This site on the anti-anti-sigma factor of Geodermatophilus asks a binder for two kinds of chemistry at once. Exposed leucine, methionine and phenylalanine side chains need a nonpolar cover, while the serines, threonines and charged residues beside them need polar partners or access to water.

The target sequence: MTAHPEDVRPLPGSMTVRDEGDGPVLCLRGEVDTEVATRFKQRQGRTPLLVDAIDAAGVSFLSSTALSILARCVEAAFAVGRRPVLRASSPIVERMLQLSGLQDDFDRPPGTSGRSEPPN

The starting design, a 65-residue minibinder presenting four strands: QSPEMYVGVKKKYKGGKISYKFIFIRKIGDKVYVSQSDLETDKDTEEEYPESKLPEIKEYAKKFQ

The predicted pose of the binder on its target:
């Protein structure tokens, strides 16, 4: 297999759960397509995915399967009286959450977007 | 990466569970992939169509808005 230097292909995405001491964090990176998200669902099984936070800053594509997993995170957190924290995000993730009506189901840290700066 | 199109389905609650369907339309080269994820049935599908079908697929997806 030869890579084509002129073809800028995103790295295969990833969807993983990382234990960060204070609780599990769902980490999404790159192209989280149907294959990546389906493999994650298979690894996760039927256990509710209760995470403390979600880190999606490096996401360039979010499949419908990946979005459904995020919705399951909301369900699991709500069942125990919590809201998952979207600790980091990307423009495509925010657009997909807005379009699906999920944007208000996540807490966001107050300083993640920063304050507006005047145009240069 | 090809342009991405998303046509979401409104979220609704049923018996304390989130019940909704996601439809994602993705064009790659001369092909269109339609991914659907139904949270009520836990069913995920992905189907491939020729690019010429894109307008019809968009009209289909609008019915779920």
């Amino acid at each position: 297999m030869t890579a084509h230097p002129e073809d800028v292909r995103p790295l295969p995405g990833s969807m993983t759960v990382r234990d960060e001491g204070d609780g599990p964090v769902l980490c999404l990176r790159g192209e989280v397509d149907t294959e990546v998200a389906t493999r994650f669902k298979q690894r996760q099984g039927r256990t509710p995915l209760l995470v403390d936070a979600i880190d999606a800053a490096g996401v360039s594509f979010l499949s419908s399967t990946a979005l459904s997993i995020l919705a399951r995170c909301v369900e699991a957190a709500f069942a125990v009286g919590r809201r998952p924290v979207l600790r980091a995000s990307s423009p495509i993730v925010e657009r997909m959450l807005q379009l699906s009506g999920l944007q208000d189901d996540f807490d966001r840290p107050p300083g993640t977007s920063g304050r507006s700066e005047p145009p240069n | 990466q090809s342009p991405e199109m998303y046509v979401g389905v409104k979220k609704k609650y049923k018996g304390g569970k989130i019940s909704y369907k996601f439809i994602f339309i993705r064009k790659i080269g001369d092909k269109v992939y339609v991914s659907q994820s139904d949270l009520e049935t836990d069913k995920d599908t992905e189907e491939e169509y020729p690019e010429s079908k894109l307008p019809e697929i968009k009209e289909y997806a609008k019915k779920f808005q």

All structures and binding effects described here were predicted by computation, and none was measured. Each round was built on the current lead, the best design up to that point.

## Round 1: Q36D/L39R

Binder Q36 only grazed target S64, while L39, in a loop, lay against target S68 and R72 and hydrogen-bonded to R72 through its backbone. Introduced into the starting design, Q36D/L39R produced a large loss in predicted binding. No reliable complex emerged. Placing arginine beside arginine may have contributed, but the replacements were not separated.

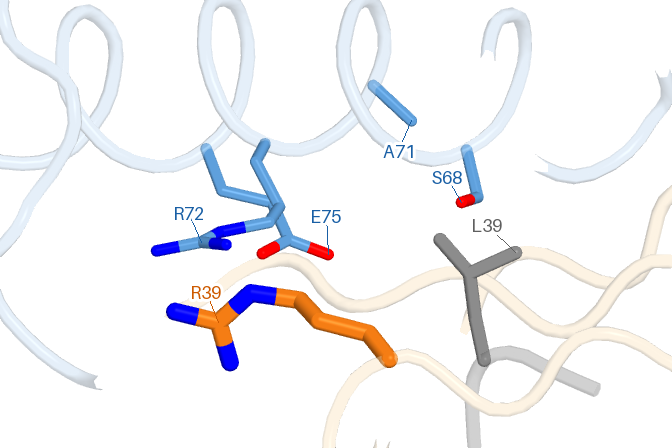
L39R near target S68, A71, R72 and E75, with the old side chain gray, the new one orange and target residues blue. The close-ups each come from a single predicted structure, whose polar contacts are dashed; the text follows the consensus of the predictions, so the two can differ.

## Round 2: L39P/E46S

This round replaced L39 again, along with E46, which hydrogen-bonded to target T34. With L39P/E46S applied, contact with the target was expected to weaken sharply. The binder could not be placed with confidence, perhaps because proline distorted the loop or serine fell short of T34.

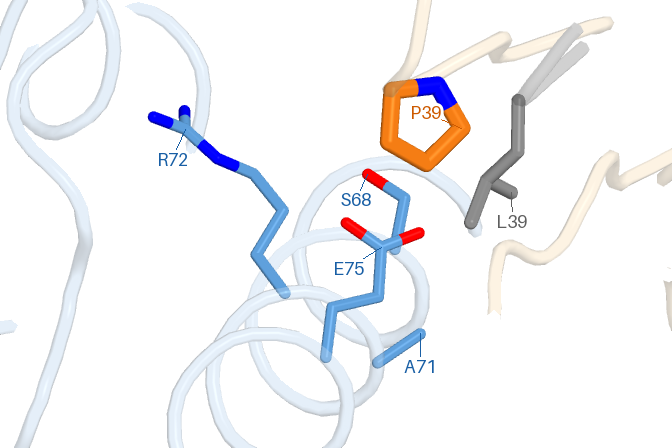
L39P beside target S68, A71, R72 and E75.

## Round 3: Y6L/F24W

Binder Y6 rested on target L67 and L99, and F24 on target F61 and M96. The pair amounted to a neutral change in predicted binding and was not kept. L6 retained only L99, W24 kept both partners, and binder D44 gained target T65. The nonpolar patch seemed to tolerate other hydrophobic shapes, although opposing effects could have cancelled.

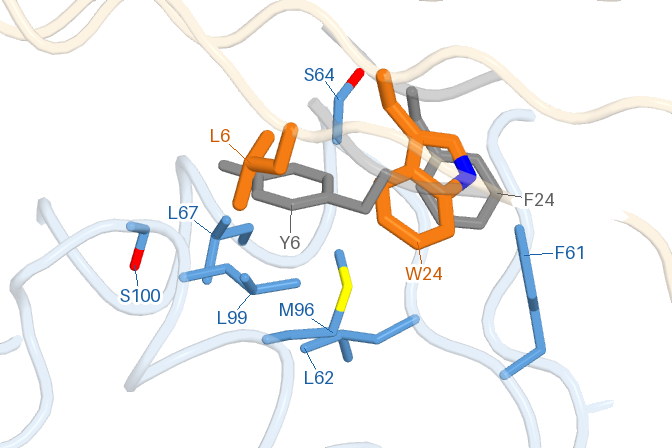
Y6L and F24W with target F61, L67, M96 and L99.

## Round 4: K11T/S35A/E46I

Binder K11 bonded to the backbone of target G101 and formed a salt bridge with D105. S35 skimmed target T34 and S64, and E46 bonded to T34. The replacements seemed to diminish modelled affinity severely, leaving no trustworthy arrangement. Removing polar links on two strands at once was a plausible cause.

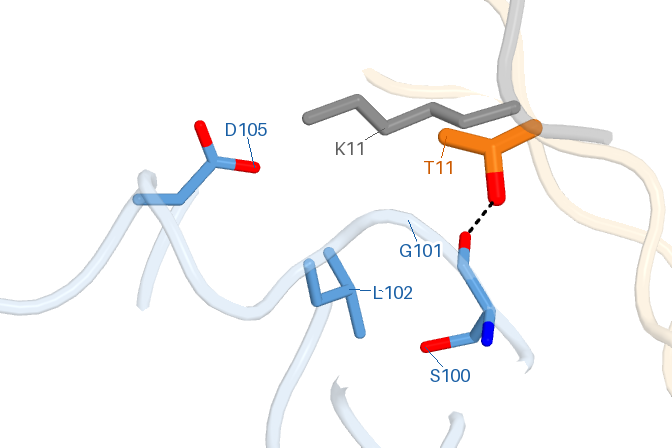
K11T near target S100, G101, L102 and D105.

## Round 5: F22H/L39Y

Binder F22 sat among target S64, L67, S68, A71 and S100, with L39 nearby on target S68 and R72. Per the model, binding after F22H/L39Y moved steeply downward. The geometry was uncertain, but histidine may have been too polar for that seat, or tyrosine too bulky for the loop.

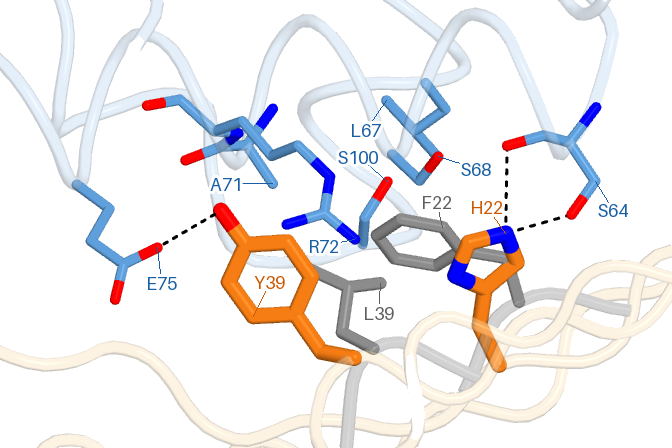
F22H and L39Y with target L67, S68, A71 and R72.

## Round 6: Y20E/L39R

Binder Y20 covered target A71 and L102, and L39 still lay on target S68 and R72. Introduced into the current lead, Y20E/L39R produced a loss in computed binding. E20 scarcely reached the tyrosine's partners. R39 formed a salt bridge with target E75 but sat close to R72, so repulsion and lost nonpolar cover probably outweighed the new pairing.

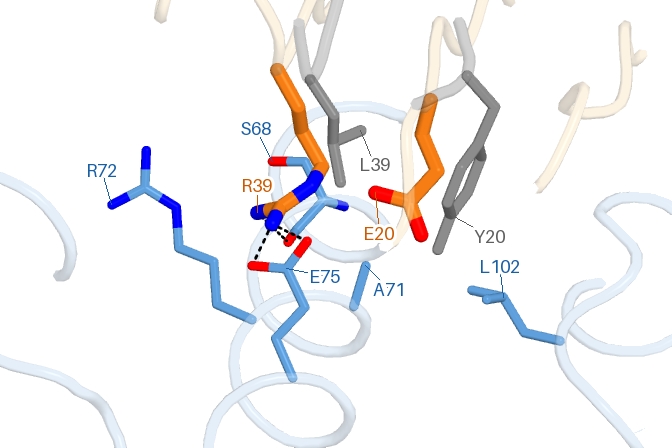
Y20E and L39R with target A71, R72, E75 and L102.

## Round 7: K17Y/F24L

Binder K17 brushed target E75, and F24 lay on target F61 and M96. This pair was an upgrade to predicted binding and became the current lead.

The binder shifted, with L24 on target F61 and S63 and Y17 just reaching target D105. Binder Y6 and K10 gained hydrogen bonds to the backbones of target L62 and G101, respectively, while binder K11 lost its salt bridge and Y20 its packing. The smaller leucine may have allowed a better seating, though neither replacement was tested alone.

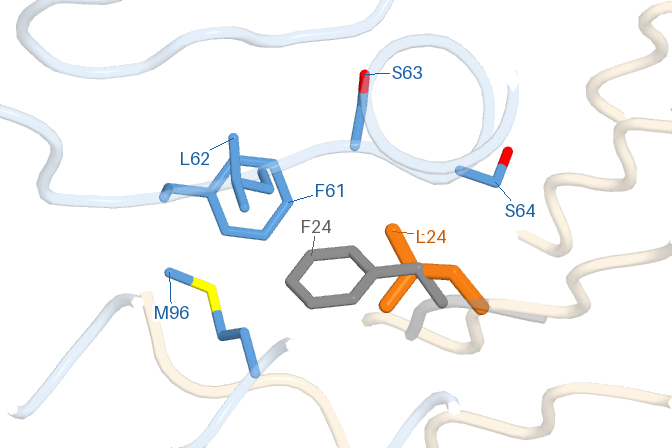
F24L among target F61, S63, S64 and M96.

## Round 8: I18P/S37V

Binder I18 touched target V74, E75 and F78, and S37 hydrogen-bonded to target S64 and T65. With both replaced, contact was predicted to weaken greatly. The binder moved, P18 kept only F78, and V37 met target S64 and S68 without hydrogen bonds. Losing the hydroxyl and putting proline into a strand were both likely costs.

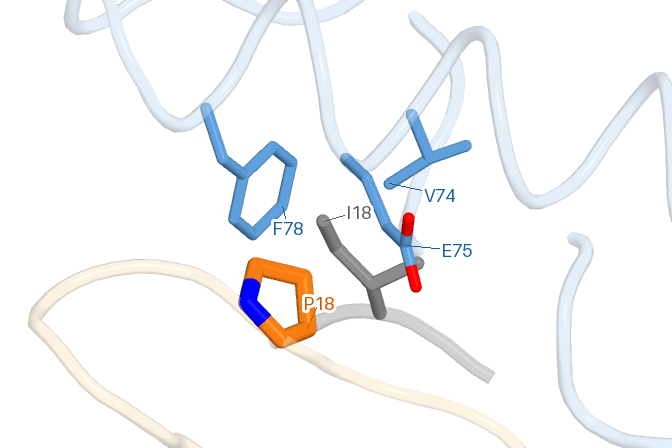
I18P near target V74, E75 and F78, with the old binder laid onto the new pose.

## Round 9: G8Q/S19Q

Binder G8 lay at the edge of target L99 and S100, while S19 bonded to the S100 backbone and touched target L102. G8Q/S19Q seemed to leave predicted affinity intact, and the lead stayed. Neither glutamine engaged the target steadily. New contacts, from binder L24 to target M96 and binder S35 to target S64, may have compensated.

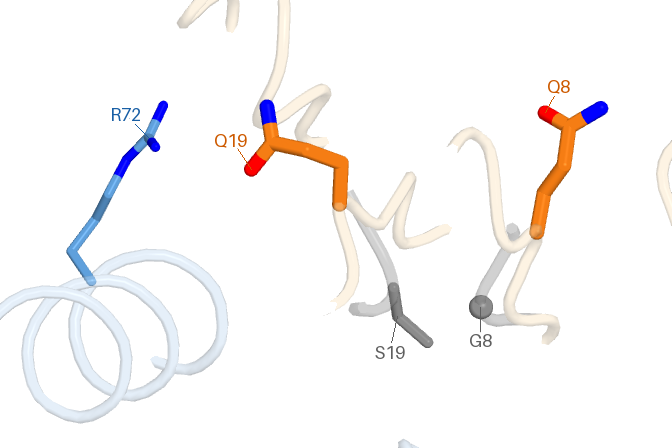
G8Q and S19Q with target R72, the old binder superimposed on the new pose.

## Round 10: K14Y/S37H

Binder K14 grazed target F78 and A79, whereas S37 held its hydrogen bonds to target S64 and T65. Modelled binding after K14Y/S37H fell far below the current lead. No dependable placement was found; the likelier cause was a histidine ring crowding a space suited to serine.

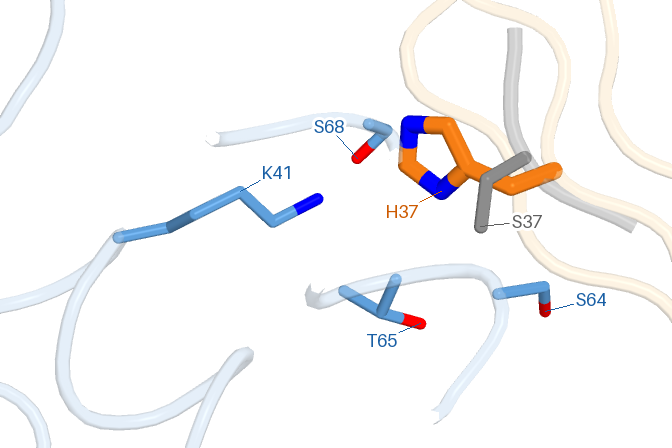
S37H beside target K41, S64, T65 and S68.

## Round 11: S37T/D42E

Here S37 was replaced together with D42, the binder's salt-bridge partner for target K41. These conservative replacements produced a loss in predicted binding. T37 still bonded to target S64 and the T65 backbone but lost the other hydrogen bonds, and E42 switched to target R46. One added carbon at either position may have upset the polar geometry.

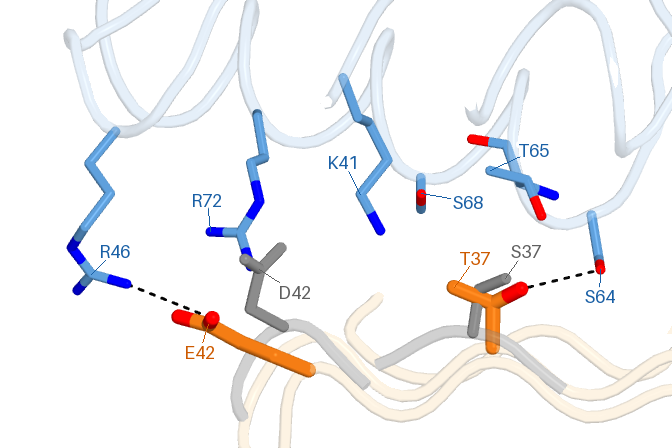
S37T and D42E with target K41, R46, S64 and T65.

## Round 12: L24D/R26K

Binder L24 and R26 both leaned on target F61, with L24 also touching target S63. Once L24D/R26K was applied, contact was expected to weaken. D24 moved to target S64, and K26 found no lasting partner. Uncovering F61 and bringing a carboxylate near nonpolar surface probably explained the loss.

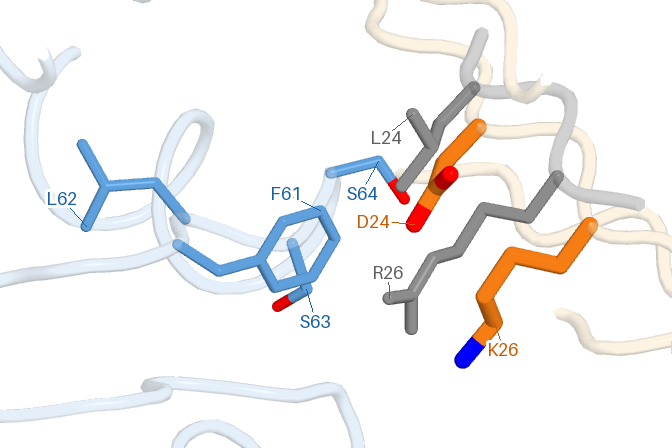
L24D and R26K near target F61, S63 and S64.

## Round 13: Y13W/I18M/R26M

Binder Y13 touched target E75, I18 spanned target V74, E75 and F78, and R26 lay on target F61. The trio was a downgrade to computed binding. In a shifted complex, M26 kept F61, but W13 disengaged and M18 only skimmed E75. Binder Y6 also lost contacts, suggesting that the cost spread beyond the replaced positions.

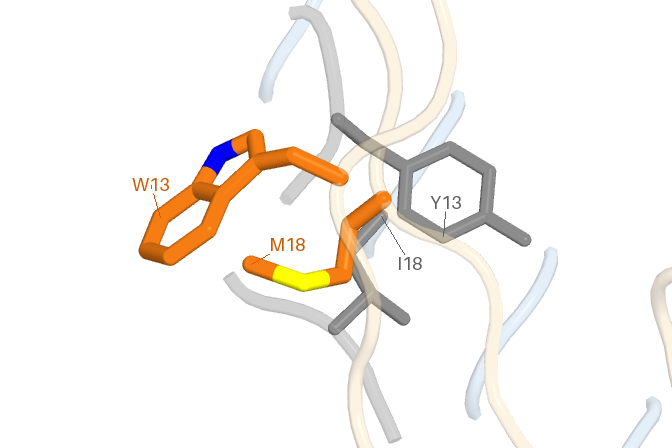
Y13W and I18M, with the old binder laid onto the new pose and no target residue close enough to draw.

## Round 14: L24I/R26Y

The two binder residues on target F61 were replaced again. L24I/R26Y seemed to leave modelled affinity about the same and was not adopted. I24 reached target F61, S63, S64 and L67, and Y26 stayed on F61. Keeping that ring covered apparently sufficed, with new hydrogen bonds at binder S35 perhaps offsetting packing lost elsewhere.

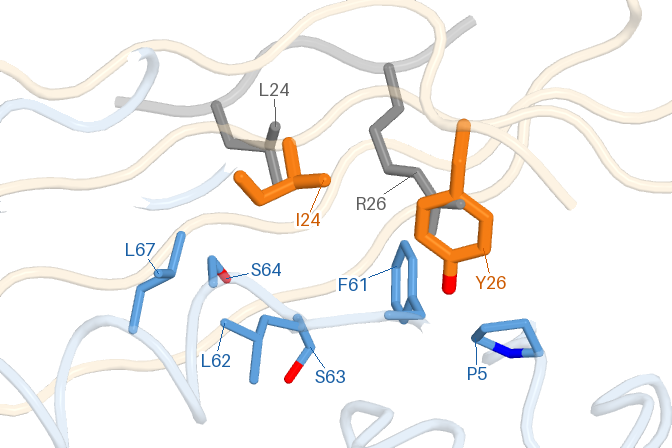
L24I and R26Y with target F61, S63, S64 and L67.

## Round 15: Y6K/L24F/Q36L

Binder Y6 bonded to the backbone of target L62 and covered L67, M96 and L99. L24 touched target F61 and S63, and Q36 brushed target S64. Per the model, binding moved sharply downward, with no convincing complex. A charged lysine facing the hydrophobic patch was one suspect among the three.

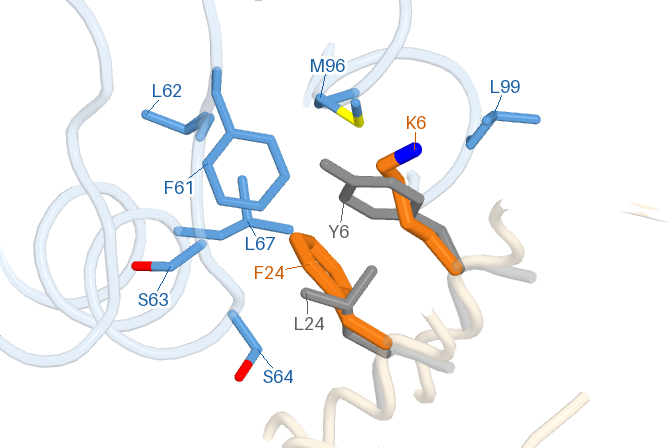
Y6K and L24F with target F61, L67, M96 and L99.

## Round 16: G15D/L24F

Binder G15 lay marginally against target F78, and L24 on target F61 and S63. Introduced into the current lead, G15D/L24F produced a loss in predicted binding. D15 made no stable contact, and F24 left F61 for target S63, S64, L67 and M96 as the binder shifted. This fitted a preference for a smaller residue at 24, without isolating it.

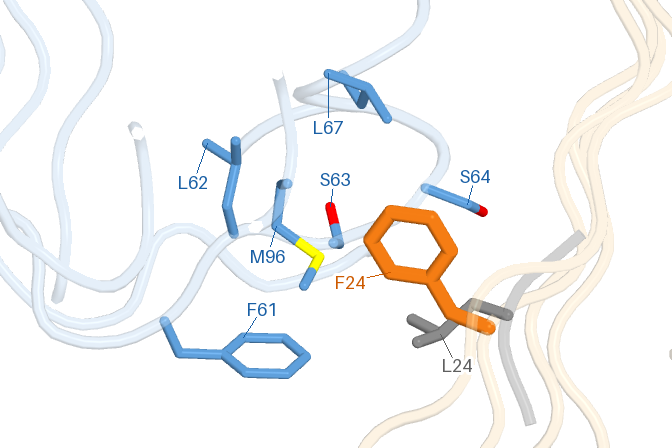
L24F among target F61, S63, S64, L67 and M96.

## Round 17: G15F/R26W

Binder G15, at the fringe of target F78, was now replaced along with R26, on target F61. With both aromatics in place, contact was predicted to weaken. F15 found no steady partner, W26 hardly met F61, and binder Y6 lost contacts. The added bulk apparently covered little target surface.

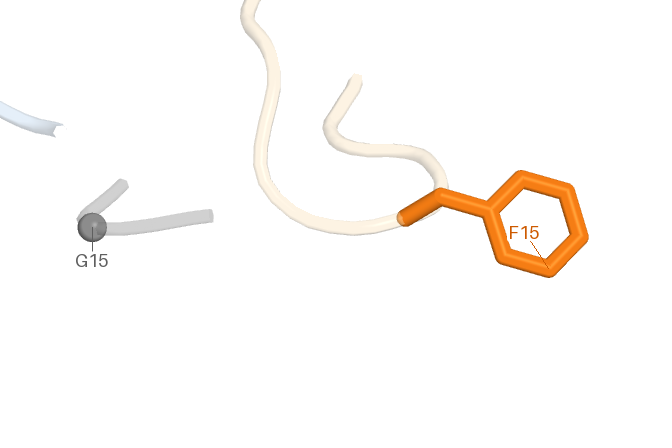
G15F, with the old binder superimposed on the new pose and no target residue near enough to show.

## Round 18: E4I/S35G

Binder E4 had no consistent target contact, and S35 only skimmed target T34 and S64. E4I/S35G was an upgrade to modelled binding and was carried forward.

I4 settled onto target F61, I92 and M96, plausibly turning an idle charged position into hydrophobic cover. Next to G35, the backbone of binder Q36 gained a hydrogen bond to target S64, perhaps because glycine let the strand approach. Either replacement could have supplied the gain.

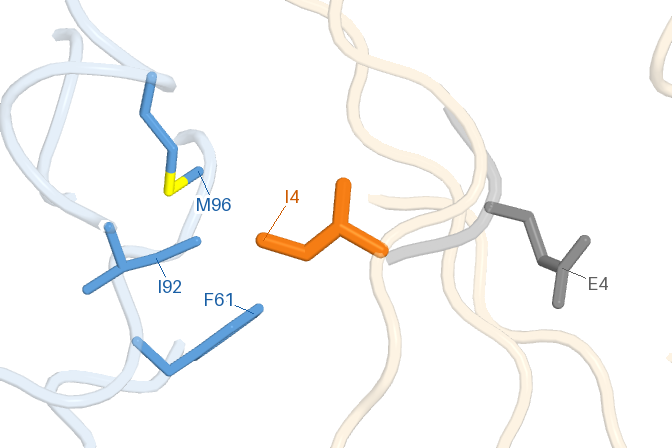
E4I against target F61, I92 and M96, with the old binder laid onto the new pose.

## Round 19: M5V/V7L/D30N

Binder V7 touched target L99, while M5 and D30 had no steady partners. The replacements seemed to enhance predicted affinity and were kept. L7 spread across target L67, M96, L99 and S100, whereas V5 stayed unengaged and N30 just brushed target E6 and D7. Leucine's longer reach was the likeliest explanation, although it was not tested alone.

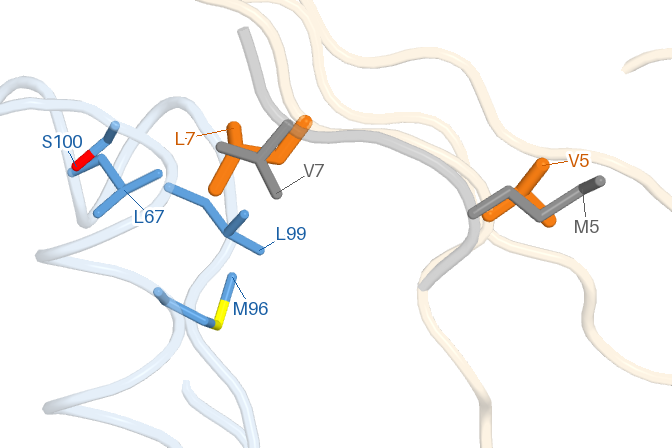
V7L and M5V with target L67, M96, L99 and S100.

## The final design and its interface

Round 19 gave the best design overall, carrying E4I/M5V/V7L/K17Y/F24L/D30N/S35G. It was predicted to bind far better than the start, with a confidently modelled interface.

Its sequence: QSPIVYLGVKKKYKGGYISYKFILIRKIGNKVYVGQSDLETDKDTEEEYPESKLPEIKEYAKKFQ

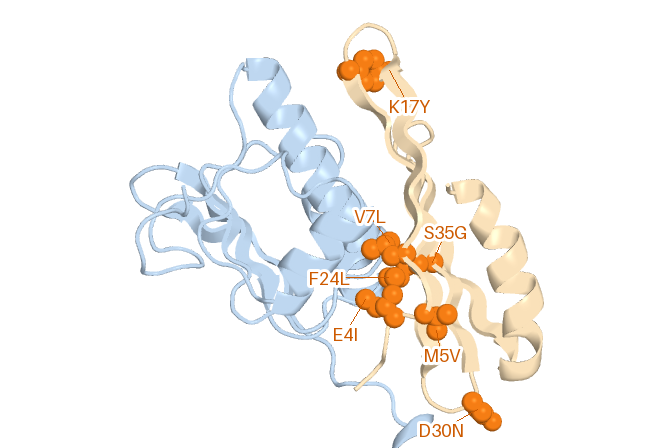
The whole final complex, with the target pale blue, the binder pale orange and side chains that differ from the start as orange spheres.

The predictions favored aliphatic side chains at binder positions 4, 7 and 24 over target F61, L67, M96 and L99. Binder F22 extended that cover to target A71 and L102, helped by binder Y20 on L102. Binder R26 both lay on target F61 and paired with target E31.

On the polar side, they favored a small serine at binder position 37 for hydrogen bonds to target S64 and T65, supported by the binder's Q36 backbone, and leucine at 39 against target S68 and R72. Acidic residues completed the interface: binder D42 paired with target K41, R46 and R72, binder D44 with K41, and binder E46 bonded to target T34.

Because replacements always came in groups, the cautions remain inferences. The predictions disfavored charge facing the hydrophobic patch, anything larger than serine at 37, replacing leucine at 39, proline at contact positions, and large aromatics with no surface to rest on.